# Mutations in a minibinder against an EF-hand domain-containing protein

The target is an EF-hand domain-containing protein from Osteoglossocephalai.

Target sequence: MSLSVLNSLFCFVLVSLSYTDMESAIKTLVTTFVKSSRGKENLDSKSFQKLVEKNLSGVMEDASNSSAVKEMQRGLDENSDGKVSFEEYLALIGYLANSMSQRKTESNPDSS

Starting binder sequence: SNPSSPSAQLANIGIVAEIFLLVLNGPPEAARRAVDRLAEQVSPRTAEAFRKFFRDALKARKKGDKEGQKRALRQAMRDLEQIFKDEDAAN

Predicted structure:
């Protein structure tokens, strides 16, 4: 109880001071694409695959999680364009994050 | 007490990506509510970038202007890039 209350107060203070977790998420999403595309409007599929592996391995701990990576590769192969637009990047990231949103609901189990 | 979590951050990144797509392709009323909710959680500049994106994208969608939709998305990406560049320069 006391740690949970302190954590809640700490979160309110951080929101009051500057950027929220959501602002940081927007920054990561946008700047990752912009840097990887080198200012162009598209990534080639290999660059995108490496970008996902590099960034998601820090979150998932396991770059060999072949299920999620395989779904992304299948999406890129079906595109057949060989390039990933910002819109396609958003779709793939949304799909991957949605597949792993179960961890967010488990971190707040009292809703059951 | 560590409020930041990699999986919580990934969930937030996914929410943002879904909001972009909702504005481009989803029901306008759902997109408006999502943008308003996001705007409450971010800086005023970032909030205005998303509201501008919402207005520009929906105007293009009503005209059937697919090129205009792509321009609105590109402009939003560049507006956000500039906001974060300005932040980095100020530090």
């Amino acid at each position: 109880m006391s740690l949970s209350v302190l954590n809640s107060l700490f979160c309110f203070v951080l929101v009051s001071l500057s950027y929220t977790d959501m602002e940081s998420a927007i920054k990561t999403l946008v700047t990752t694409f912009v840097k990887s595309s080198r200012g162009k409007e598209n990534l080639d599929s290999k660059s995108f695959q490496k970008l996902v592996e590099k960034n998601l391995s820090g979150v998932m701990e396991d770059a060999s999680n072949s299920s999620a990576v395989k779904e992304m590769q299948r999406g890129l192969d079906e595109n057949s364009d060989g390039k990933v637009s910002f819109e396609e990047y958003l779709a793939l990231i949304g799909y991957l994050a949605n597949s792993m949103s179960q961890r967010k609901t488990e971190s707040n189990p009292d809703s059951s | 007490s560590n409020p930041s979590s990699p999986s919580a951050q990934l969930a937030n990144i996914g929410i943002v990506a879904e909001i972009f797509l909702l504005v481009l392709n989803g029901p306008p009323e759902a997109a408006r509510r999502a943008v308003d909710r996001l705007a409450e959680q971010v800086s005023p500049r970032t909030a205005e970038a998303f509201r501008k994106f919402f207005r520009d994208a929906l105007k293009a969608r009503k005209k059937g202007d697919k090129e205009g939709q792509k321009r609105a998305l590109r402009q939003a990406m560049r507006d956000l890039e500039q906001i974060f560049k300005d932040e980095d320069a100020a530090n």

All structures and effects on binding described here are computed predictions, not laboratory measurements.

## E87M

Binder E87, in helix 4, lies near the like-charged target E23. The calculation favors methionine here, and the mutant becomes the parent. M87 rests against target Y19 and E23, probably replacing charge repulsion with useful packing.

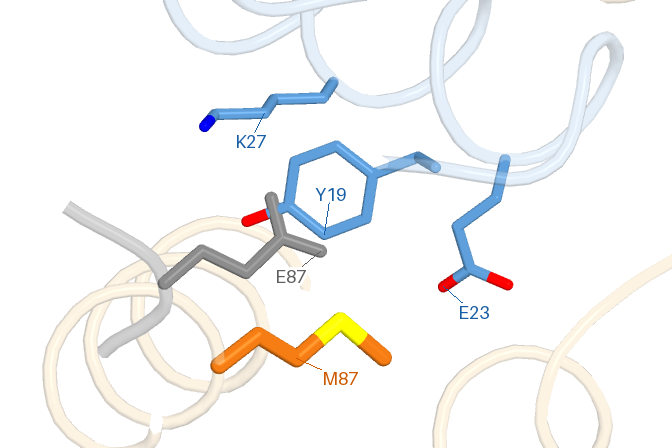
E87M near target Y19, E23 and K27, with the old side chain gray, the new one orange and target residues blue. These views use one predicted model apiece and draw its polar contacts as dashes; a bond that most other predictions lack is treated as absent in the text.

## F20E

In helix 1, binder F20 sits against target L29, F86 and L90. The glutamate mutant ranks lower than the parent and is dropped. E20 keeps only target L90, and a carboxylate is likely a poor substitute for an aromatic ring in this hydrophobic patch.

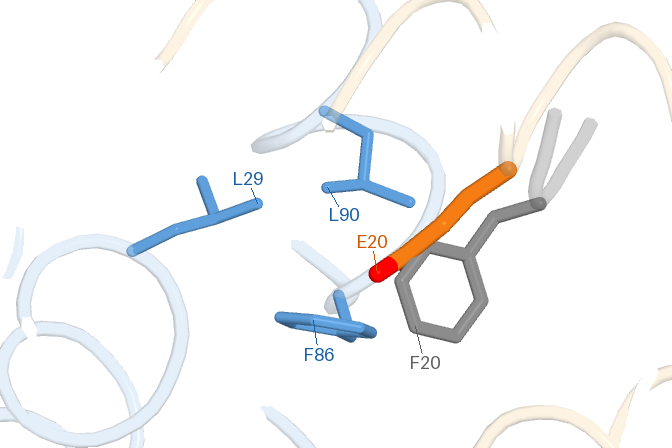
F20E with target L29, F86 and L90.

## L21Y

The neighboring binder residue, L21, touches target L90 and A91. Tyrosine is expected to hurt binding, so leucine stays. Y21 finds no stable partner, while binder I13 loses target L29 and binder F20 loses target F86. The ring may fit poorly where leucine sat, disturbing nearby packing.

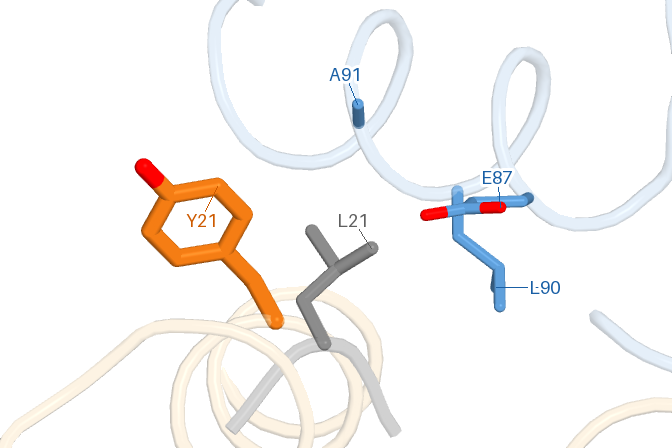
L21Y with target E87, L90 and A91.

## S7E+I13T+Q41R

In helix 1, binder S7 hydrogen-bonds to target K104, and binder I13 meets target A25, T28 and L29. Binder Q41, in helix 2, touches target M22 and makes a backbone hydrogen bond with target T20. This mutant ranks higher and becomes the parent.

Both hydrogen bonds disappear, but E7 now lies against target M100, and T13 and R41 keep their predecessors' packing partners. Binder P6, L10 and I15 gain target G58, L96 and L17, respectively. Helix 1 may be better seated, although no single mutation can be credited.

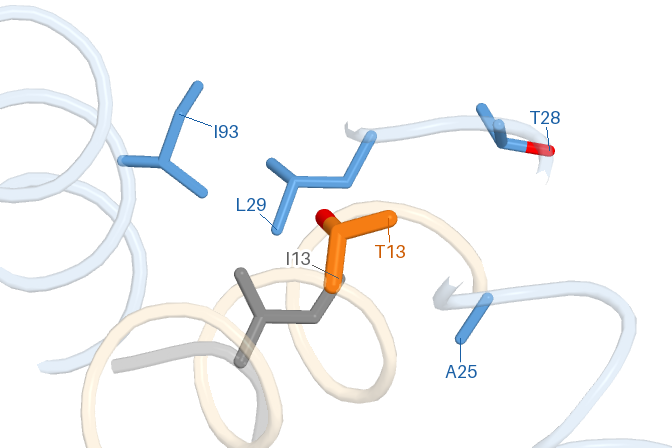
I13T with target A25, T28, L29 and I93.

## Q9N+E40A+M77R

Binder Q9 (helix 1) and E40 (helix 2) have no lasting target contact, whereas M77 (helix 4) touches target F33, V34 and F86. The ranking hardly moves, and the parent is kept. N9 and A40 remain unengaged. R77 loses target V34 while binder R78 gains a salt bridge to target E41, possibly an even exchange.

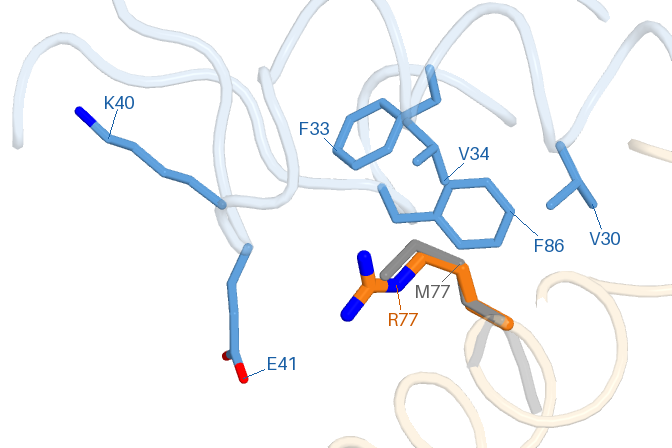
M77R with target V30, F33, V34, K40, E41 and F86.

## L10I+L38K+L80V

Binder L10 (helix 1) contacts target V59, L96, A97 and M100. Binder L38 (helix 2) meets target M22 and I26, and binder L80 (helix 4) meets target I26 and V30. The combination is disfavored by the calculation and discarded.

I10 keeps its neighbors and adds target L56, but both K38 and V80 lose target I26. Poorer burial of that hydrophobic side chain is a plausible cause, though the mutations are not separated.

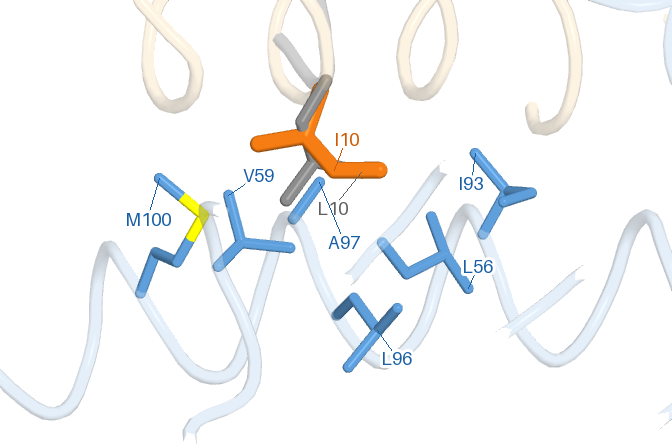
L10I with target L56, V59, I93, L96, A97 and M100.

## R41Q+T46V+M77R

Binder R41 touches target M22, binder T46 (helix 3) hydrogen-bonds to target E23, and binder M77 covers target F33, V34 and F86. The mutant ranks about level with the parent, which stays. Q41 retains target M22, while V46, lacking a hydroxyl, only grazes target E23 and I26. Binder R77 and R78 replace R74 in pairing with target E41, perhaps offsetting the lost hydrogen bond.

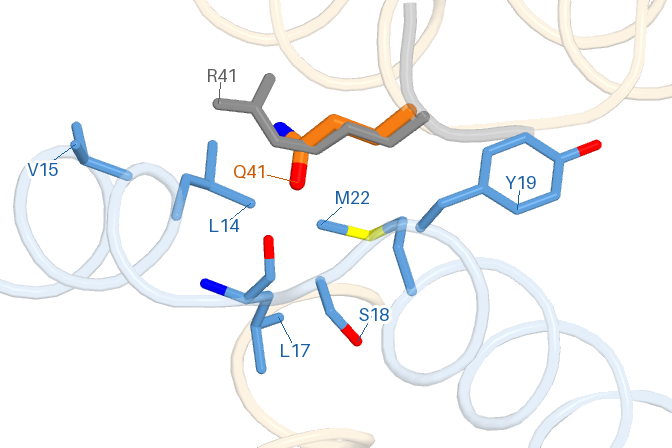
R41Q with target L14, V15, L17, S18, Y19 and M22.

## E18D

Binder E18, in helix 1, touches target F10 and hydrogen-bonds to target N98. Aspartate is expected neither to help nor to hurt and is not adopted. The shorter side chain gives up both partners and merely brushes target G94, suggesting that those interactions contribute little.

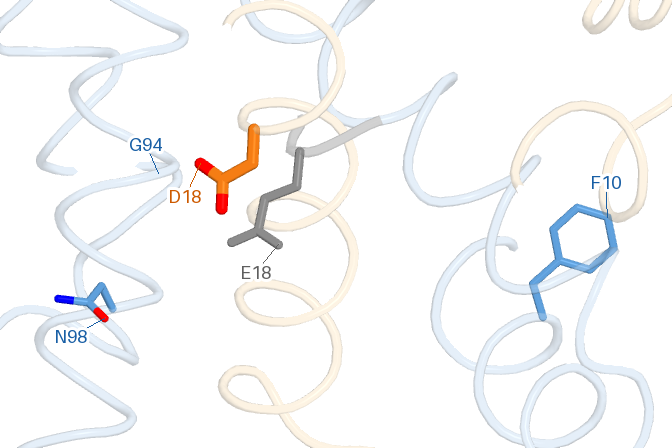
E18D with target F10, G94 and N98.

## S5P+T46V+M77R

Binder S5 lies in a loop without a regular target partner, binder T46 hydrogen-bonds to target E23, and binder M77 meets target F33, V34 and F86. The calculation shows no clear preference, leaving the parent in place. P5 stays unengaged, V46 touches target E23 without the hydrogen bond, and R77 loses target V34. A new salt bridge from binder E7 to target K104 may compensate.

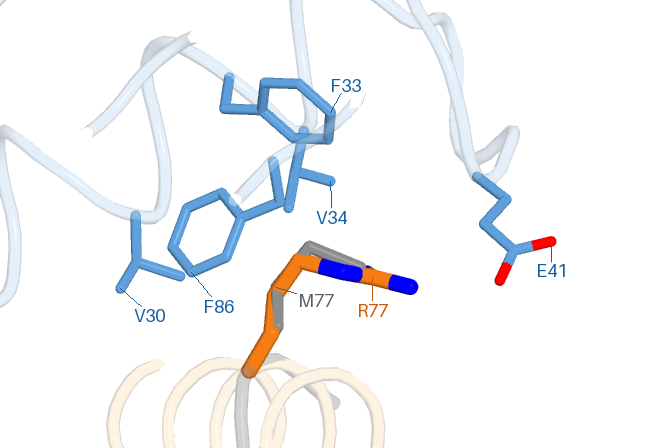
M77R in the triple mutant, with target V30, F33, V34, E41 and F86.

## M77R

Binder M77, which contacts target F33, V34 and F86, is now mutated alone. Predicted binding is essentially unchanged, and methionine is retained. R77 loses target V34 but still reaches both phenylalanines, probably because its aliphatic stem can stand in for methionine.

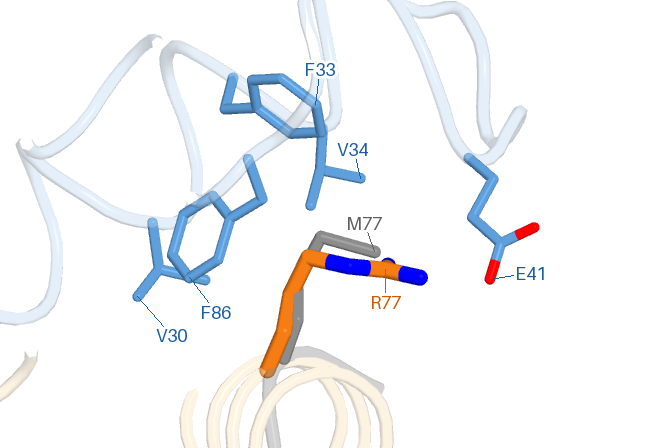
M77R alone, with target V30, F33, V34, E41 and F86.

## F50W

In helix 3, binder F50 leans on target I26. The tryptophan mutant ranks alongside the parent and is not carried forward. W50 meets the same residue, so the larger ring apparently fits without adding anything useful.

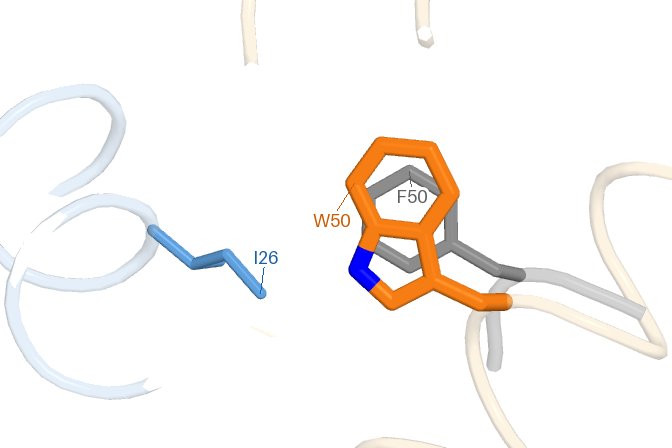
F50W with target I26.

## R74K

Binder R74, in helix 4, forms a salt bridge with target E41. Lysine is neutral in the calculation, and the parent stands. K74 preserves the bridge, suggesting that either positive side chain serves.

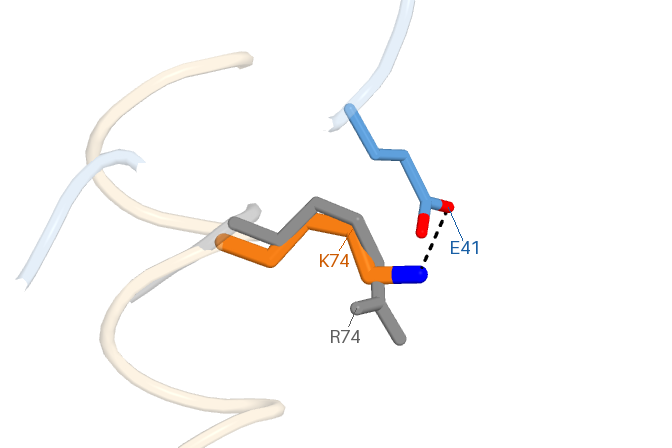
R74K with target E41.

## A11L+I15V+E40F

In helix 1, binder A11 skims target M100 and binder I15 contacts target V13, L14 and L17. Binder E40 has no consistent partner. Little effect on binding is expected, and the parent is kept. L11 reaches target F12, V15 meets target S16 and L17, and F40 stays unengaged. Packing seems to be redistributed without a net gain.

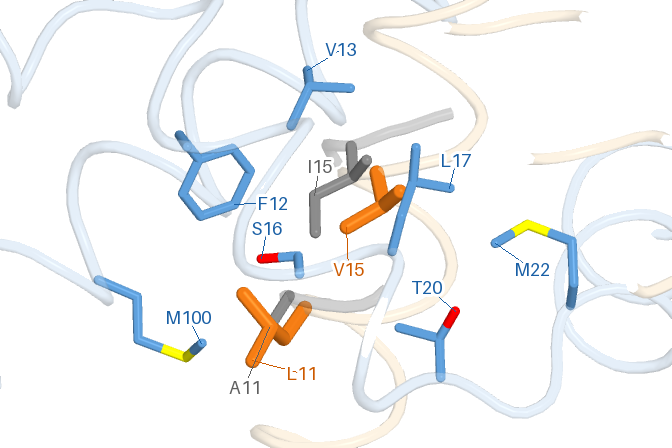
I15V and A11L with target F12, V13, S16, L17, T20, M22 and M100.

## L21A+F50Y+L73E

Binder L21 touches target L90 and A91, binder F50 touches target I26, and binder L73 (helix 4) lies against target F86, E87 and L90. This mutant ranks far lower than the parent and is rejected.

Y50 keeps target I26, but A21 no longer holds any contact. E73 retains only its packing with target F86 and brings a negative charge near target E87. Lost hydrophobic cover around target L90, together with repulsion, probably explains the drop, though each mutation's share is unknown.

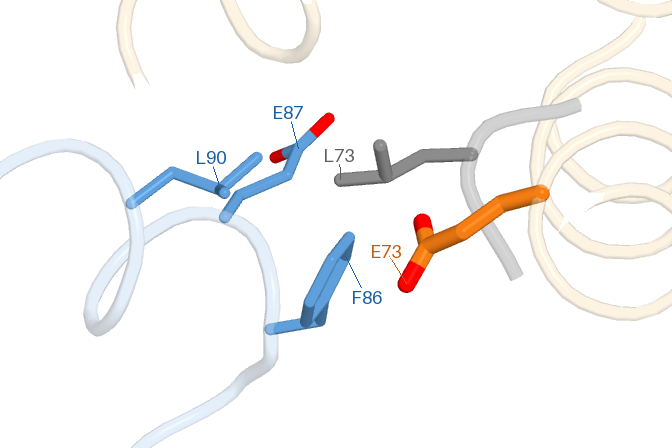
L73E with target F86, E87 and L90.

## E7Y+A17V+L38I

Binder E7 contacts target M100, binder A17 (helix 1) faces target L90 and I93, and binder L38 meets target M22 and I26. Together the mutations are expected to hurt, and none is kept.

Y7 and I38 retain the same partners. V17 adds target L29 and G94, yet binder T13 loses target A25 and T28, and binder L21 loses target L90. The branched valine may wedge helix 1 outward, although it is not tested alone.

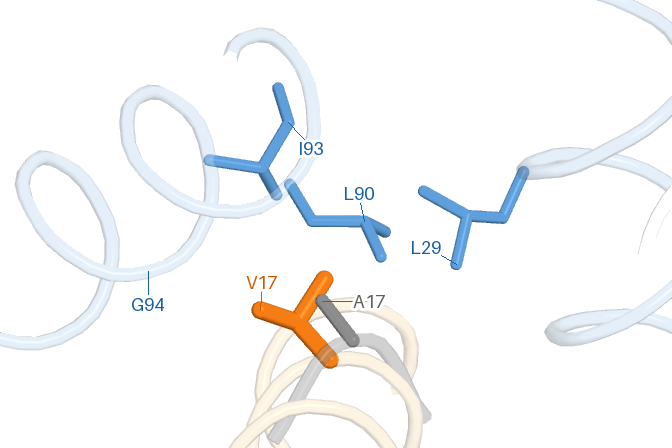
A17V with target L29, L90, I93 and G94.

## V16I

Binder V16, in helix 1, nestles against target A25, I26 and L29. Isoleucine leaves the ranking about the same and is not adopted. I16 adds target M22 while binder L38 loses it, so one contact may simply replace another.

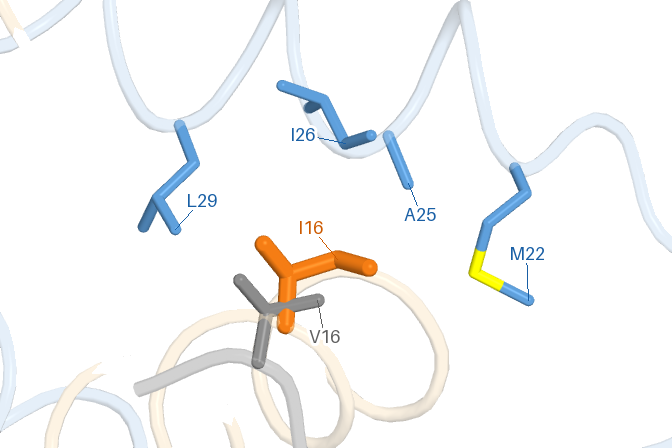
V16I with target M22, A25, I26 and L29.

## L22V

Binder L22, in helix 1, makes no persistent contact with the target. The calculation neither favors nor disfavors valine, and leucine remains. V22 is likewise unengaged, consistent with a position that matters little to the interface.

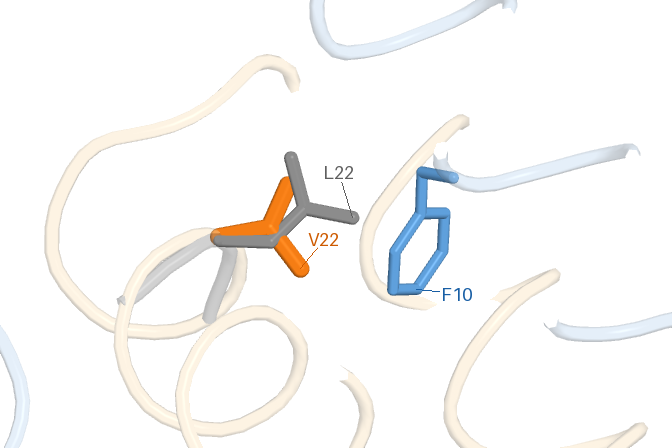
L22V with target F10.

## T13W+I15L+E81T

Binder T13 contacts target A25, T28 and L29, binder I15 contacts target V13, L14 and L17, and binder E81 (helix 4) touches target V34. The mutant ranks roughly equal to the parent and does not replace it.

W13 loses target A25 but hydrogen-bonds to target T28 and extends to target T32, N55, L56 and I93. Meanwhile, L15 loses target L14, T81 only grazes target V30 and V34, and binder F20 loses target L29. These gains and losses may cancel.

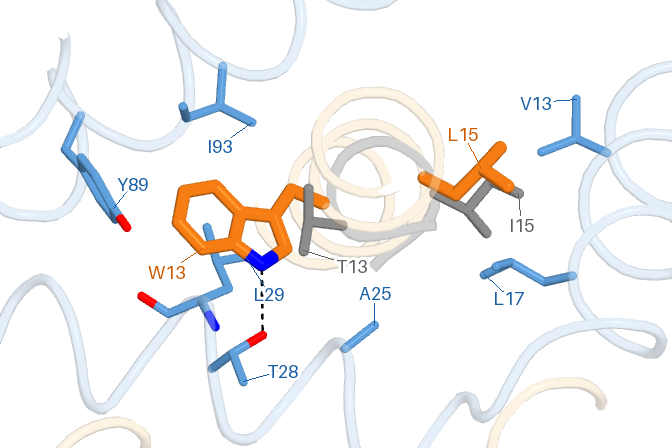
T13W and I15L with target V13, L17, A25, T28, L29, Y89 and I93.

## S7E+I13T+Q41R+E87M: the final design

The best design carries E87M and S7E+I13T+Q41R. It ranks higher than the starting binder, and its interface is predicted with confidence.

Final sequence: SNPSSPEAQLANTGIVAEIFLLVLNGPPEAARRAVDRLAERVSPRTAEAFRKFFRDALKARKKGDKEGQKRALRQAMRDLEQIFKDMDAAN

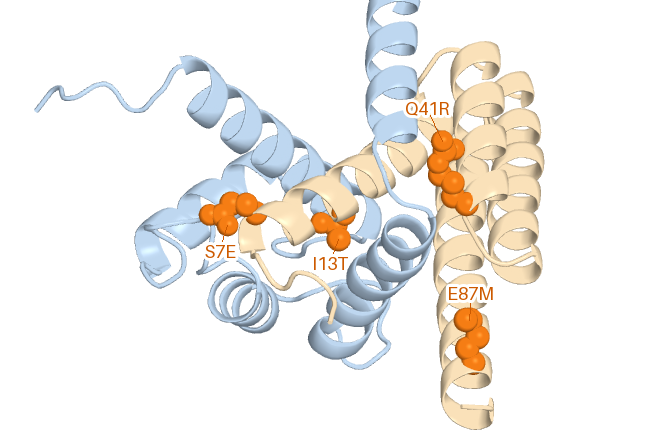
The final complex, with the target pale blue, the binder pale orange and side chains that differ from the start as orange spheres.

The predictions favor a hydrophobic face built mainly from binder helices 1 and 4. Aromatic F20 and leucines 21 and 73 cover the target patch around F86 and L90, with a small alanine at binder position 17 alongside. Binder L38, F50, L80 and F84 surround target I26, and binder L10 meets target V59, L96, A97 and M100. Single mutants support F20 and L21 directly, whereas the preferences at positions 17, 38, 73 and 80 are inferred from combinations.

Among polar contacts, target E41 pairs with either arginine or lysine at binder position 74, and target K27 pairs with binder D88. Methionine is preferred to glutamate at binder position 87. It has no persistent contact in the final model, so relief of repulsion from target E23 may be its main benefit. Binder positions 13, 15, 16, 18, 22, 46, 50 and 77 tolerate some variation, and added contacts do not guarantee a higher rank.

The predictions argue against placing acidic groups near target E23 or E87 or in the F86 and L90 patch, shortening or charging the side chains around target I26, and adding bulk at binder positions 17 and 21.